# Reviewing changes to a nanobody against an Arthrobacter cupin

The target was a cupin domain-containing protein from an unclassified Arthrobacter, possibly a single domain of it.

Target sequence: MDAFFRDEGNVEEERWNDPLRGNIGFRTLLGDTPGTDSFVTGTARLPVGGLLALHRHFPPETYYVLEGRGVVTVSGVEQDVAAGSSVYIRGNAIHGIRNTGSETLRFFYALAADKFDDIDYQFLEVETDTG

Starting nanobody, numbered sequentially along the chain: QVQLVESGGGSVQAGGSLRLSCAASGYTHDTYAVAWFRQAPGKGDERVAVILITTDLTNYADSVKGRFTISQDNAKNTVYLQMNSLKPEDTALYYCASFDMRANTLEWNNWGQGTQVTVSS

Computed backbone of the complex, before any changes:
Amino acid sequence: MDAFFRDEGNVEEERWNDPLRGNIGFRTLLGDTPGTDSFVTGTARLPVGGLLALHRHFPPETYYVLEGRGVVTVSGVEQDVAAGSSVYIRGNAIHGIRNTGSETLRFFYALAADKFDDIDYQFLEVETDTG
Amino acid sequence: QVQLVESGGGSVQAGGSLRLSCAASGYTHDTYAVAWFRQAPGKGDERVAVILITTDLTNYADSVKGRFTISQDNAKNTVYLQMNSLKPEDTALYYCASFDMRANTLEWNNWGQGTQVTVSS
């Protein structure tokens, strides 16, 4: 398959909602079904007070902030982000992002992997489940 | 760089309460999270409560939810576990751990020695 098209509005949001992973909704746009050749992408939102907790995974990642404001932590270094901010995260770097604003923080993300389910998200204490 | 010392353990009858303390010393500026674990005889370790220091967000194991409360006093570099409505099943060695946000691995990197809690019928 040479191309795959998906509109965000046609993808059901998945949520992680516990302090060890965070409070985050996301939509895998590319790299779910079908898989891709090296691009897992999607959009994520953090409600007010929400976060994606510190974690790591083998693929490198980039964020692009679409709306709102927050703080990204990469390898213990915190950086303010807002709409238009771009972030590069080296593979296996420990990172997270939290909403520090009064509105939803939304961002685009891309991971250098074929499928989302192939990515082993490692949060504090446990490996990600395979199910 | 961080040393953790637990206190407040002891013996109590079922239905009673105890408050454990996890006092941190050394360089605590980079502490991201603190958790309470317990190890009961013949069982593996269970994480019973977690607090994210910067955000004050908390999480609890299902076995203790509604009965235990984790909290912090940053002025004293101390994290507490308030344990109410104790059951014999809560008998365990309770110990705390912390995670430094500058760590190279996602493992709890500082551990206390533990304090024993015994709940009798």
């Amino acid at each position: 398959m040479d191309a795959f098209f998906r509109d965000e509005g046609n993808v059901e949001e998945e949520r992680w909602n516990d302090p060890l992973r965070g409070n985050i909704g996301f939509r895998t746009l590319l790299g779910d079904t079908p898989g891709t050749d090296s691009f897992v992408t999607g959009t994520a939102r953090l409600p007010v007070g929400g976060l994606l907790a510190l974690h790591r995974h083998f693929p490198p990642e980039t964020y692009y902030v679409l709306e709102g404001r927050g703080v990204v932590t990469v390898s213990g270094v915190e950086q303010d982000v807002a709409a238009g901010s771009s972030v590069y995260i080296r593979g296996n770097a420990i990172h997270g992002i939290r909403n520090t604003g009064s509105e939803t923080l939304r961002f685009f993300y891309a991971l250098a992997a074929d499928k989302f389910d192939d990515i082993d998200y490692q949060f504090l204490e446990v490996e990600t489940d395979t199910g | 760089q961080v040393q953790l010392v637990e206190s407040g353990g002891g013996s109590v009858q079922a239905g009673g309460s105890l408050r454990l303390s996890c006092a941190a010393s050394g360089y605590t500026h980079d502490t991201y999270a603190v958790a309470w674990f317990r190890q009961a005889p013949g069982k593996g370790d269970e994480r019973v409560a977690v607090i994210l220091i910067t955000t004050d967000l908390t999480n609890y194991a299902d076995s203790v939810k509604g009965r235990f409360t984790i909290s912090q006093d940053n002025a004293k570099n101390t994290v507490y576990l308030q344990m109410n409505s104790l059951k014999p099943e809560d008998t365990a060695l309770y110990y705390c751990a912390s995670f430094d946000m500058r760590a190279n691995t996602l493992e709890w990197n500082n551990w206390g020695q533990g304090t024993q809690v015994t709940v009798s019928s």

All structures and binding outcomes here were computed predictions, not measurements.

## A103S

The modeled complex suggested that A103S left binding about where it was in the starting design, the first baseline. The binder's CDR3 residue 103 only grazed the target's Ile94 as either alanine or serine, so the added hydroxyl apparently had little to engage. The change was not kept.

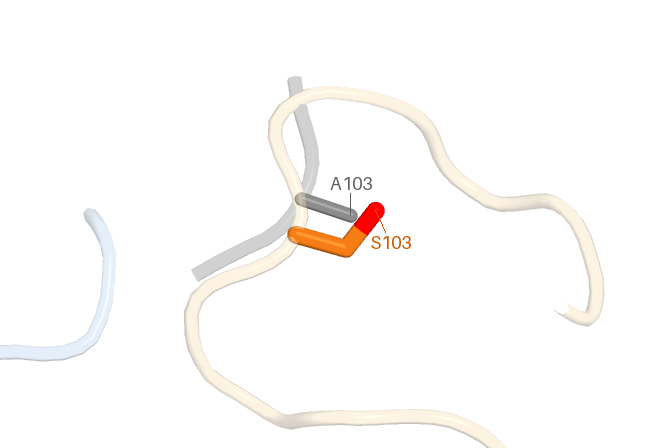
A103S, with no target residue near enough to draw; close-ups show the old side chain in gray, the new in orange and target residues in blue. These views use one predicted model apiece and draw its polar contacts as dashes; only those that persist from model to model count as bonds in the text.

## V50A+L52I+L106T

After V50A+L52I+L106T, predicted affinity fell far below the baseline, and the mutant was dropped. In CDR2, Val50 had rested on the target's Leu20, while Leu52 brushed Pro19 and Leu51. CDR3's Leu106 had packed against target His55, Arg56, Ile94, Gln122, Phe123 and Leu124. The mutant could not be placed reliably. Shrinking two hydrophobic contacts was a plausible cause, though no single change could be blamed.

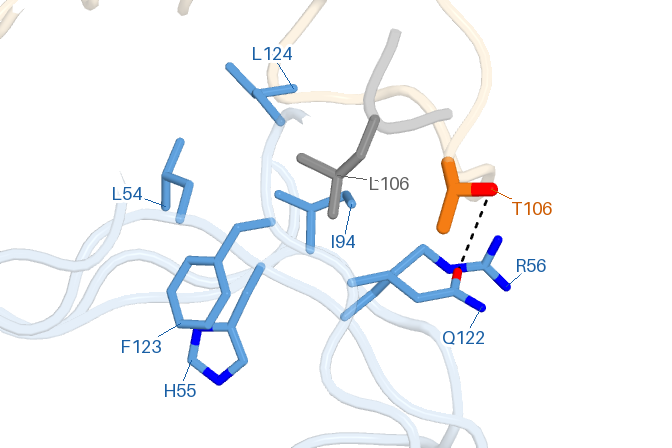
L106T with target Leu54, His55, Arg56, Ile94 and Gln122 to Leu124.

## L57F+F99H+R102W

The predicted outcome of L57F+F99H+R102W was a loss of binding, so the baseline stood. CDR2's Leu57 had skimmed the target's Leu51, and in CDR3, Phe99 had lain against target Leu124 and Arg102 against Gly76. The mutant added two bulky rings, made a third more polar and removed a charge. Without a dependable model of the complex, these effects could not be separated.

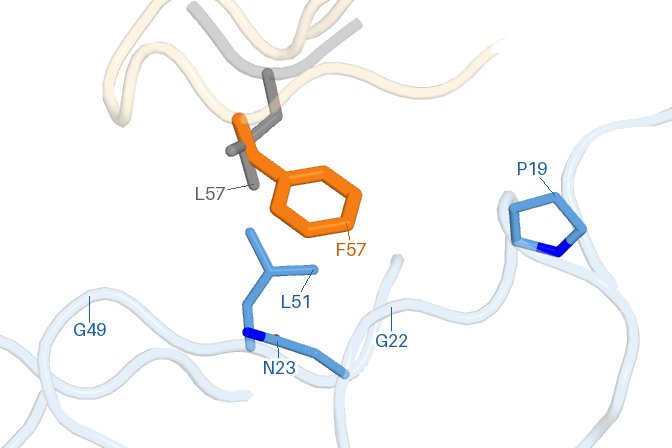
L57F with target Pro19, Gly22, Asn23, Gly49 and Leu51.

## L52F

L52F was a predicted setback and was not retained. The binder's Leu52 had lightly touched target Pro19 and Leu51, whereas phenylalanine kept only the faint Pro19 contact. The larger, flat side chain gained no packing, suggesting that shape mattered more here than hydrophobic bulk.

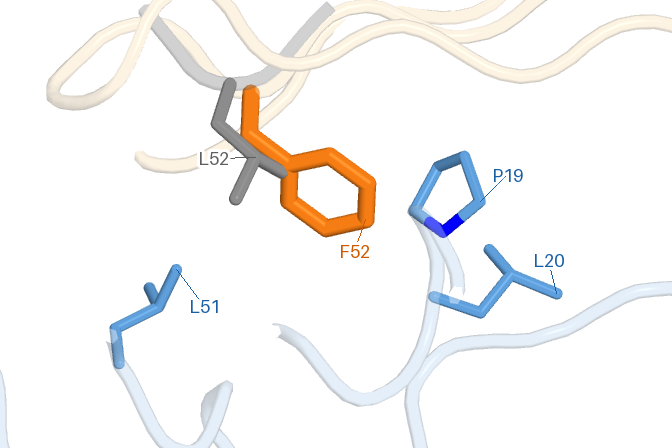
L52F with target Pro19, Leu20 and Leu51.

## L52R+M101R+W108F

With L52R+M101R+W108F built in, the nanobody was expected to be a much looser partner, and the baseline stayed. Its Leu52 had bordered target Pro19 and Leu51. In CDR3, Met101 had grazed target Leu54, Ser75 and Gly76, and Trp108 had packed on Leu124. No trustworthy binding arrangement emerged. Two new charges beside largely nonpolar surface, a smaller ring at 108, or both may have been responsible.

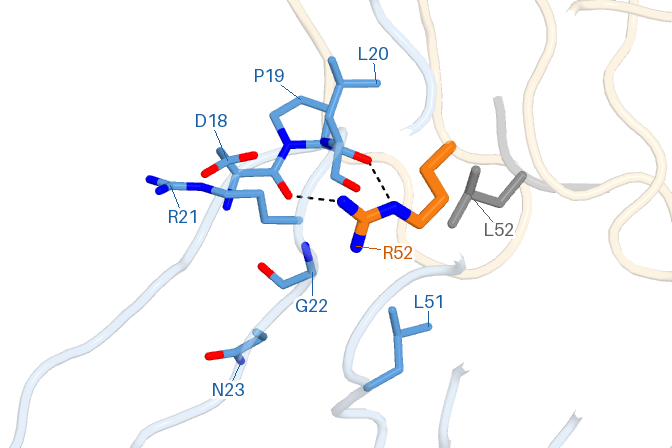
L52R with target Asp18 through Asn23 and Leu51.

## T31L+T58A+A103S

Modeling suggested that T31L+T58A+A103S tightened binding, and this mutant became the baseline. The contacts did not explain the gain. CDR1 residue 31 had no consistent target partner before or after, CDR2 residue 58 still just reached the target's Pro19, and residue 103 still brushed its Ile94. A103S had been neutral alone, which hinted at the other two changes without isolating either.

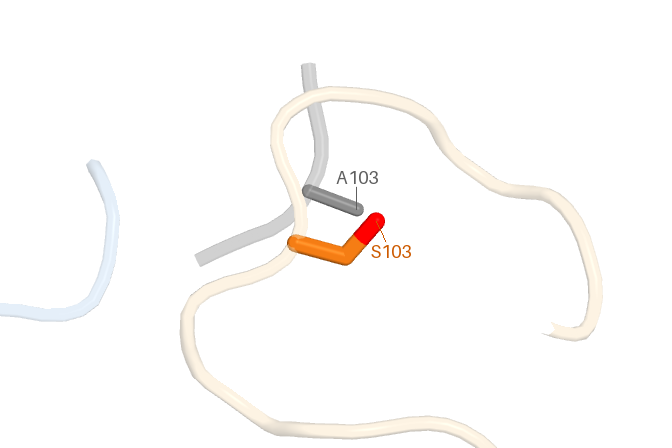
A103S within this mutant, with no target residue close enough to show.

## Y32R

Y32R brought a steep drop in predicted affinity and was discarded. CDR1's Tyr32 had both packed on the target's Leu54 and hydrogen-bonded to its backbone. Arginine made only glancing contact with target Pro19, Leu20, Ala53 and Leu54, probably because a flexible, charged chain suited that nonpolar patch poorly.

The nanobody also shifted. Its Phe99 and Leu106 gained packing on target Leu54, but its Arg47, Met101 and Arg102 lost packing on Glu125, Glu78 and Gly76, respectively.

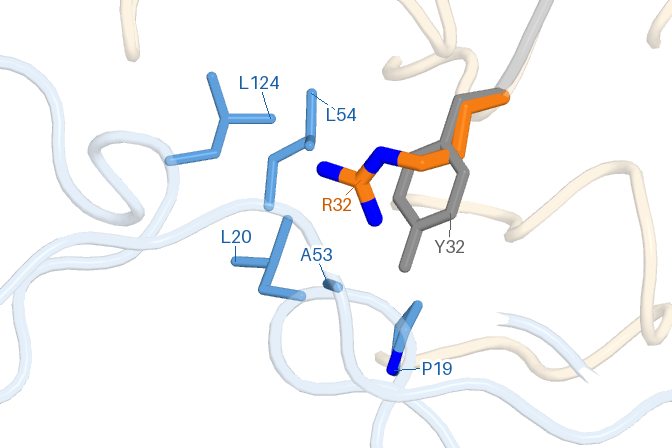
Y32R, with the old binder overlaid on the new pose, beside target Pro19, Leu20, Ala53, Leu54 and Leu124.

## F99H

For F99H, the computed result was a large loss of binding, leaving the baseline in place. The binder's Phe99 had packed on target Leu124, while the histidine mutant had no convincing docked position. A smaller, more polar ring was likely a poor partner for leucine. This change may also have contributed to the result for L57F+F99H+R102W.

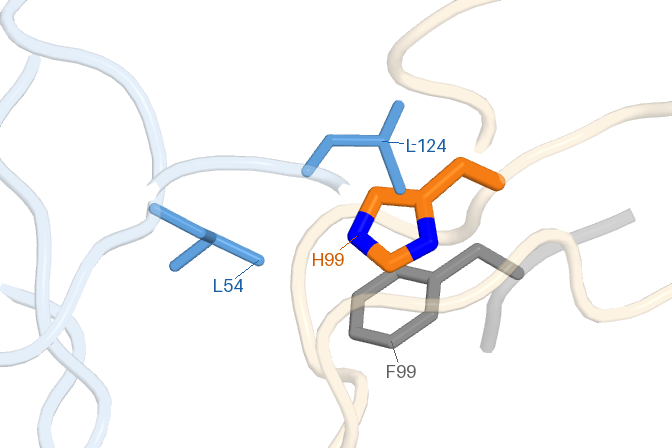
F99H with target Leu54 and Leu124.

## A58S

A58S was predicted to be neutral, and alanine was retained. Either side chain at binder position 58 made only marginal contact with the target's Pro19, consistent with a peripheral site that tolerated a small hydroxyl.

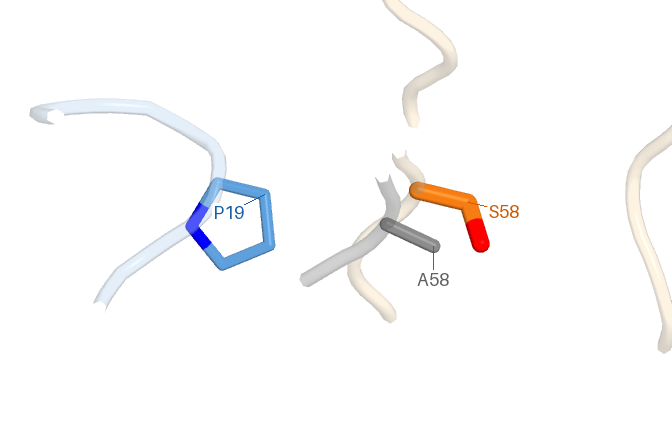
A58S with target Pro19.

## A33V

Carrying A33V, the nanobody was expected to be a far tighter partner, and it became the baseline. CDR1's Ala33 had just reached the target's Leu124, whereas valine lightly touched Pro19 and Leu20, and the binder changed position. Its Tyr32 gained packing on target Leu51 and Ala53, and its Val50 on Pro19. Binder Arg47 and Met101 lost packing on target Glu125 and Glu78, and binder Asn104 lost a backbone hydrogen bond with target Arg56.

Since valine itself touched so little, the benefit probably came from reseating its neighbors on nonpolar surface.

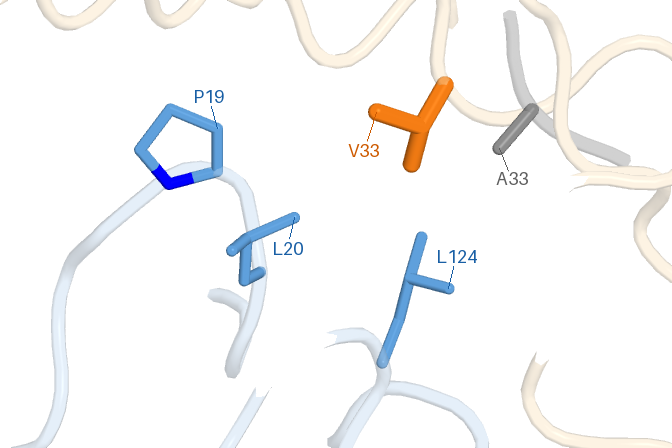
A33V with target Pro19, Leu20 and Leu124.

## F99L

The model indicated that F99L greatly loosened binding, so it was set aside. In the baseline, Phe99 packed on both Leu54 and Leu124 of the target. Leucine held only Leu124, and new packing between binder Thr55 and target Leu51 did not compensate. Together with F99H, this suggested that the site needed a ring both large and nonpolar.

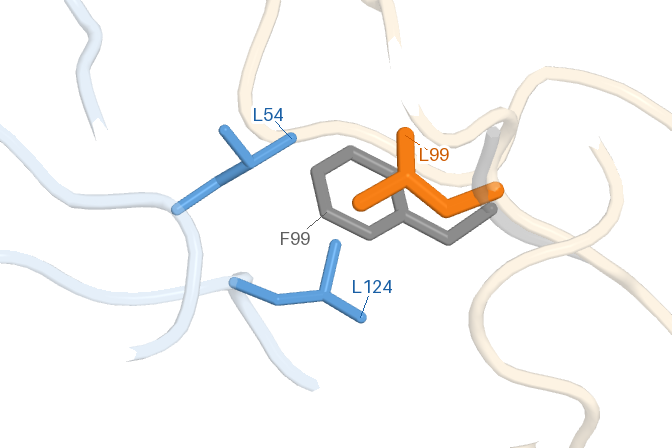
F99L with target Leu54 and Leu124.

## V33A+T54N+M101F

After V33A+T54N+M101F, predicted affinity was roughly level with the baseline, which was kept. Binder residue 33 still brushed target Pro19 and Leu20, while CDR2 residue 54 lost its slight contact with Leu51. Phe101 packed on target Leu51 and Ala53, where methionine had only skimmed Leu54, Thr73 and Arg98.

Elsewhere, binder Leu31, Val50 and Leu57 gained packing on target Arg98, Leu20 and Gly22, respectively. Binder Tyr32 lost its packing on Leu51 and Ala53, and Leu106 on Phe123. Gains and losses may have canceled, so this did not show that Val33 was dispensable.

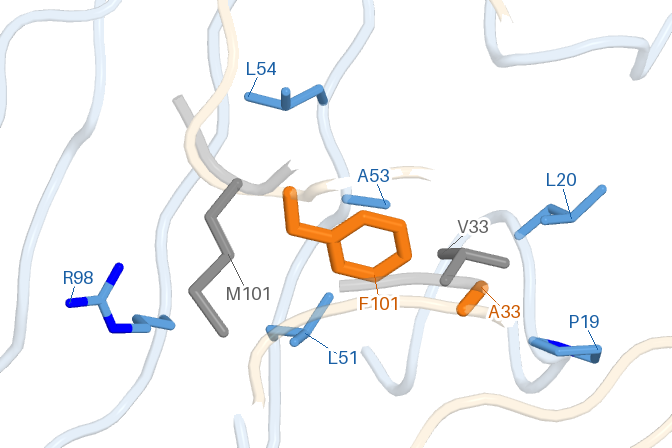
M101F and V33A with target Pro19, Leu20, Leu51, Ala53, Leu54 and Arg98.

## L106Y

The predicted effect of L106Y was a severe loss of binding, and leucine stayed. The binder's Leu106 had nestled among target Leu54, His55, Arg56, Ile94, Gln122 and Phe123. The tyrosine mutant yielded no reliable complex, suggesting that this closely surrounded site could not accommodate a long, rigid ring with a polar tip.

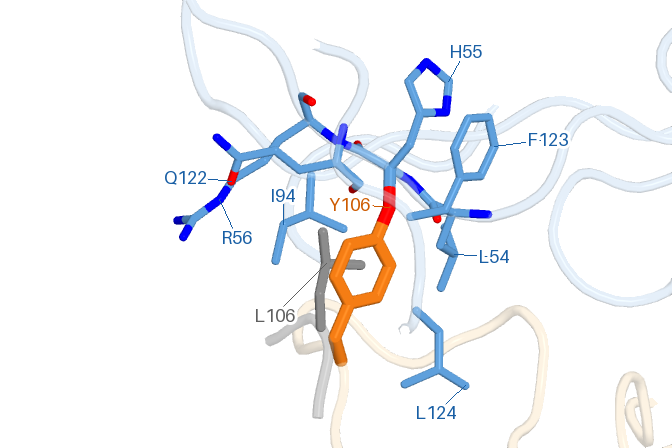
L106Y with target Leu54, His55, Arg56, Ile94 and Gln122 to Leu124.

## L52I+T54I+N59L

L52I+T54I+N59L, all in CDR2, was a major predicted setback and was not adopted. Leu52 had packed on target Pro19 and Leu51, but isoleucine kept only Leu51. Residue 54 traded a light touch on Leu51 for packing on target Arg98, and residue 59 stayed on Pro19. Binder Val50 also lost its packing on Pro19, and Leu57 on Asn17 and Asp18. Together, the changes seemed to weaken the hold on the target's Pro19 loop despite adding hydrophobicity.

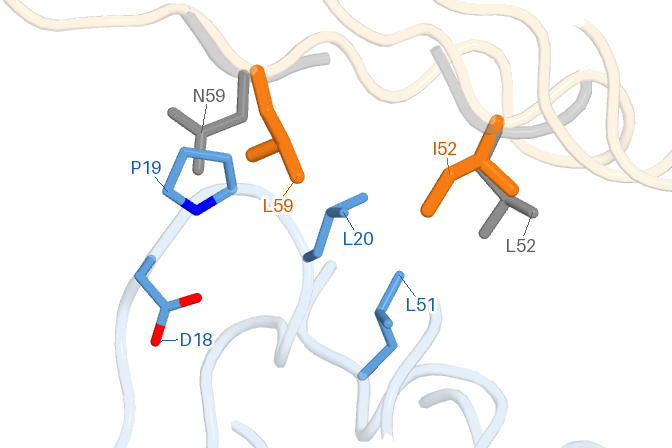
L52I and N59L, with the old binder overlaid on the new pose, beside target Asp18, Pro19, Leu20 and Leu51.

## T54N

With T54N alone, the nanobody was expected to be a tighter partner, and this mutant became the baseline. The binder's Thr54 had grazed target Leu51, while asparagine had no steady contact, so the benefit was probably indirect. Binder Leu31, Leu57 and Met101 gained packing on target Arg98, Gly22 and Ala53, respectively, although Tyr32 lost packing on Leu51 and Ala53, and Leu106 on Gln122. The result implied that V33A and M101F had jointly offset this gain earlier.

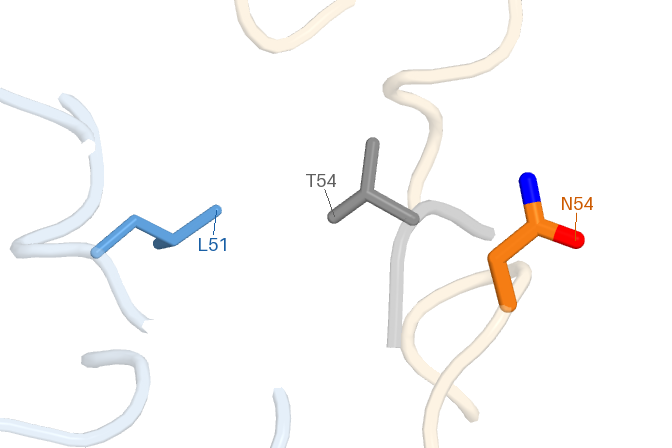
T54N with target Leu51.

## The best design and what the target favored

The best design carried T31L+A33V+T54N+T58A+A103S. Its interface was modeled with confidence, and its predicted binding was far better than the starting nanobody's.

Final sequence: QVQLVESGGGSVQAGGSLRLSCAASGYTHDLYVVAWFRQAPGKGDERVAVILINTDLANYADSVKGRFTISQDNAKNTVYLQMNSLKPEDTALYYCASFDMRSNTLEWNNWGQGTQVTVSS

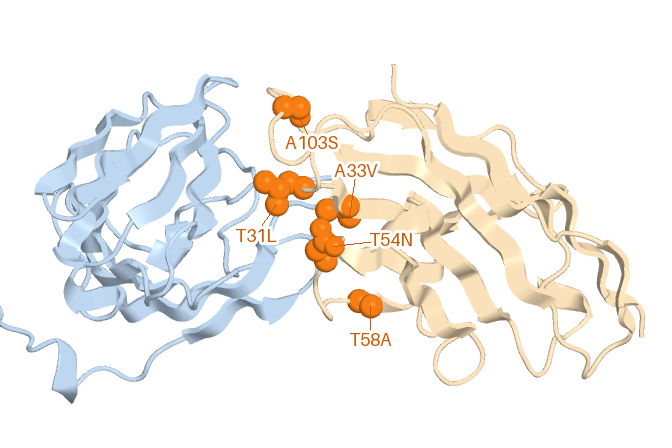
The whole final complex, with the target pale blue, the binder pale orange and side chains that differ from the start as orange spheres.

The predictions favored closely fitted nonpolar side chains in CDR3. Binder position 99 needed phenylalanine's broad ring against target Leu54 and Leu124, and position 106 suited a branched leucine among Leu54, His55, Arg56 and Ile94. CDR2 covered the target's Pro19 with Val50, Leu52, Leu57 and Asn59, and every mutant that replaced Leu52 fared worse.

Polar contacts completed the model. The binder's framework Arg47 formed a salt bridge with target Glu125, and its Arg102 formed one with Glu78, though close to the like-charged Arg98. Binder Trp108 packed on target Leu124 and Glu125 and hydrogen-bonded to the latter. None of these three binder residues was varied alone.

The predictions also favored valine at binder position 33 and asparagine at 54, apparently for how they seated their neighbors, while 58 and 103 accepted either alanine or serine. They argued against arginine in place of Tyr32, histidine or leucine at 99, and aromatic bulk such as phenylalanine at 52 or tyrosine at 106.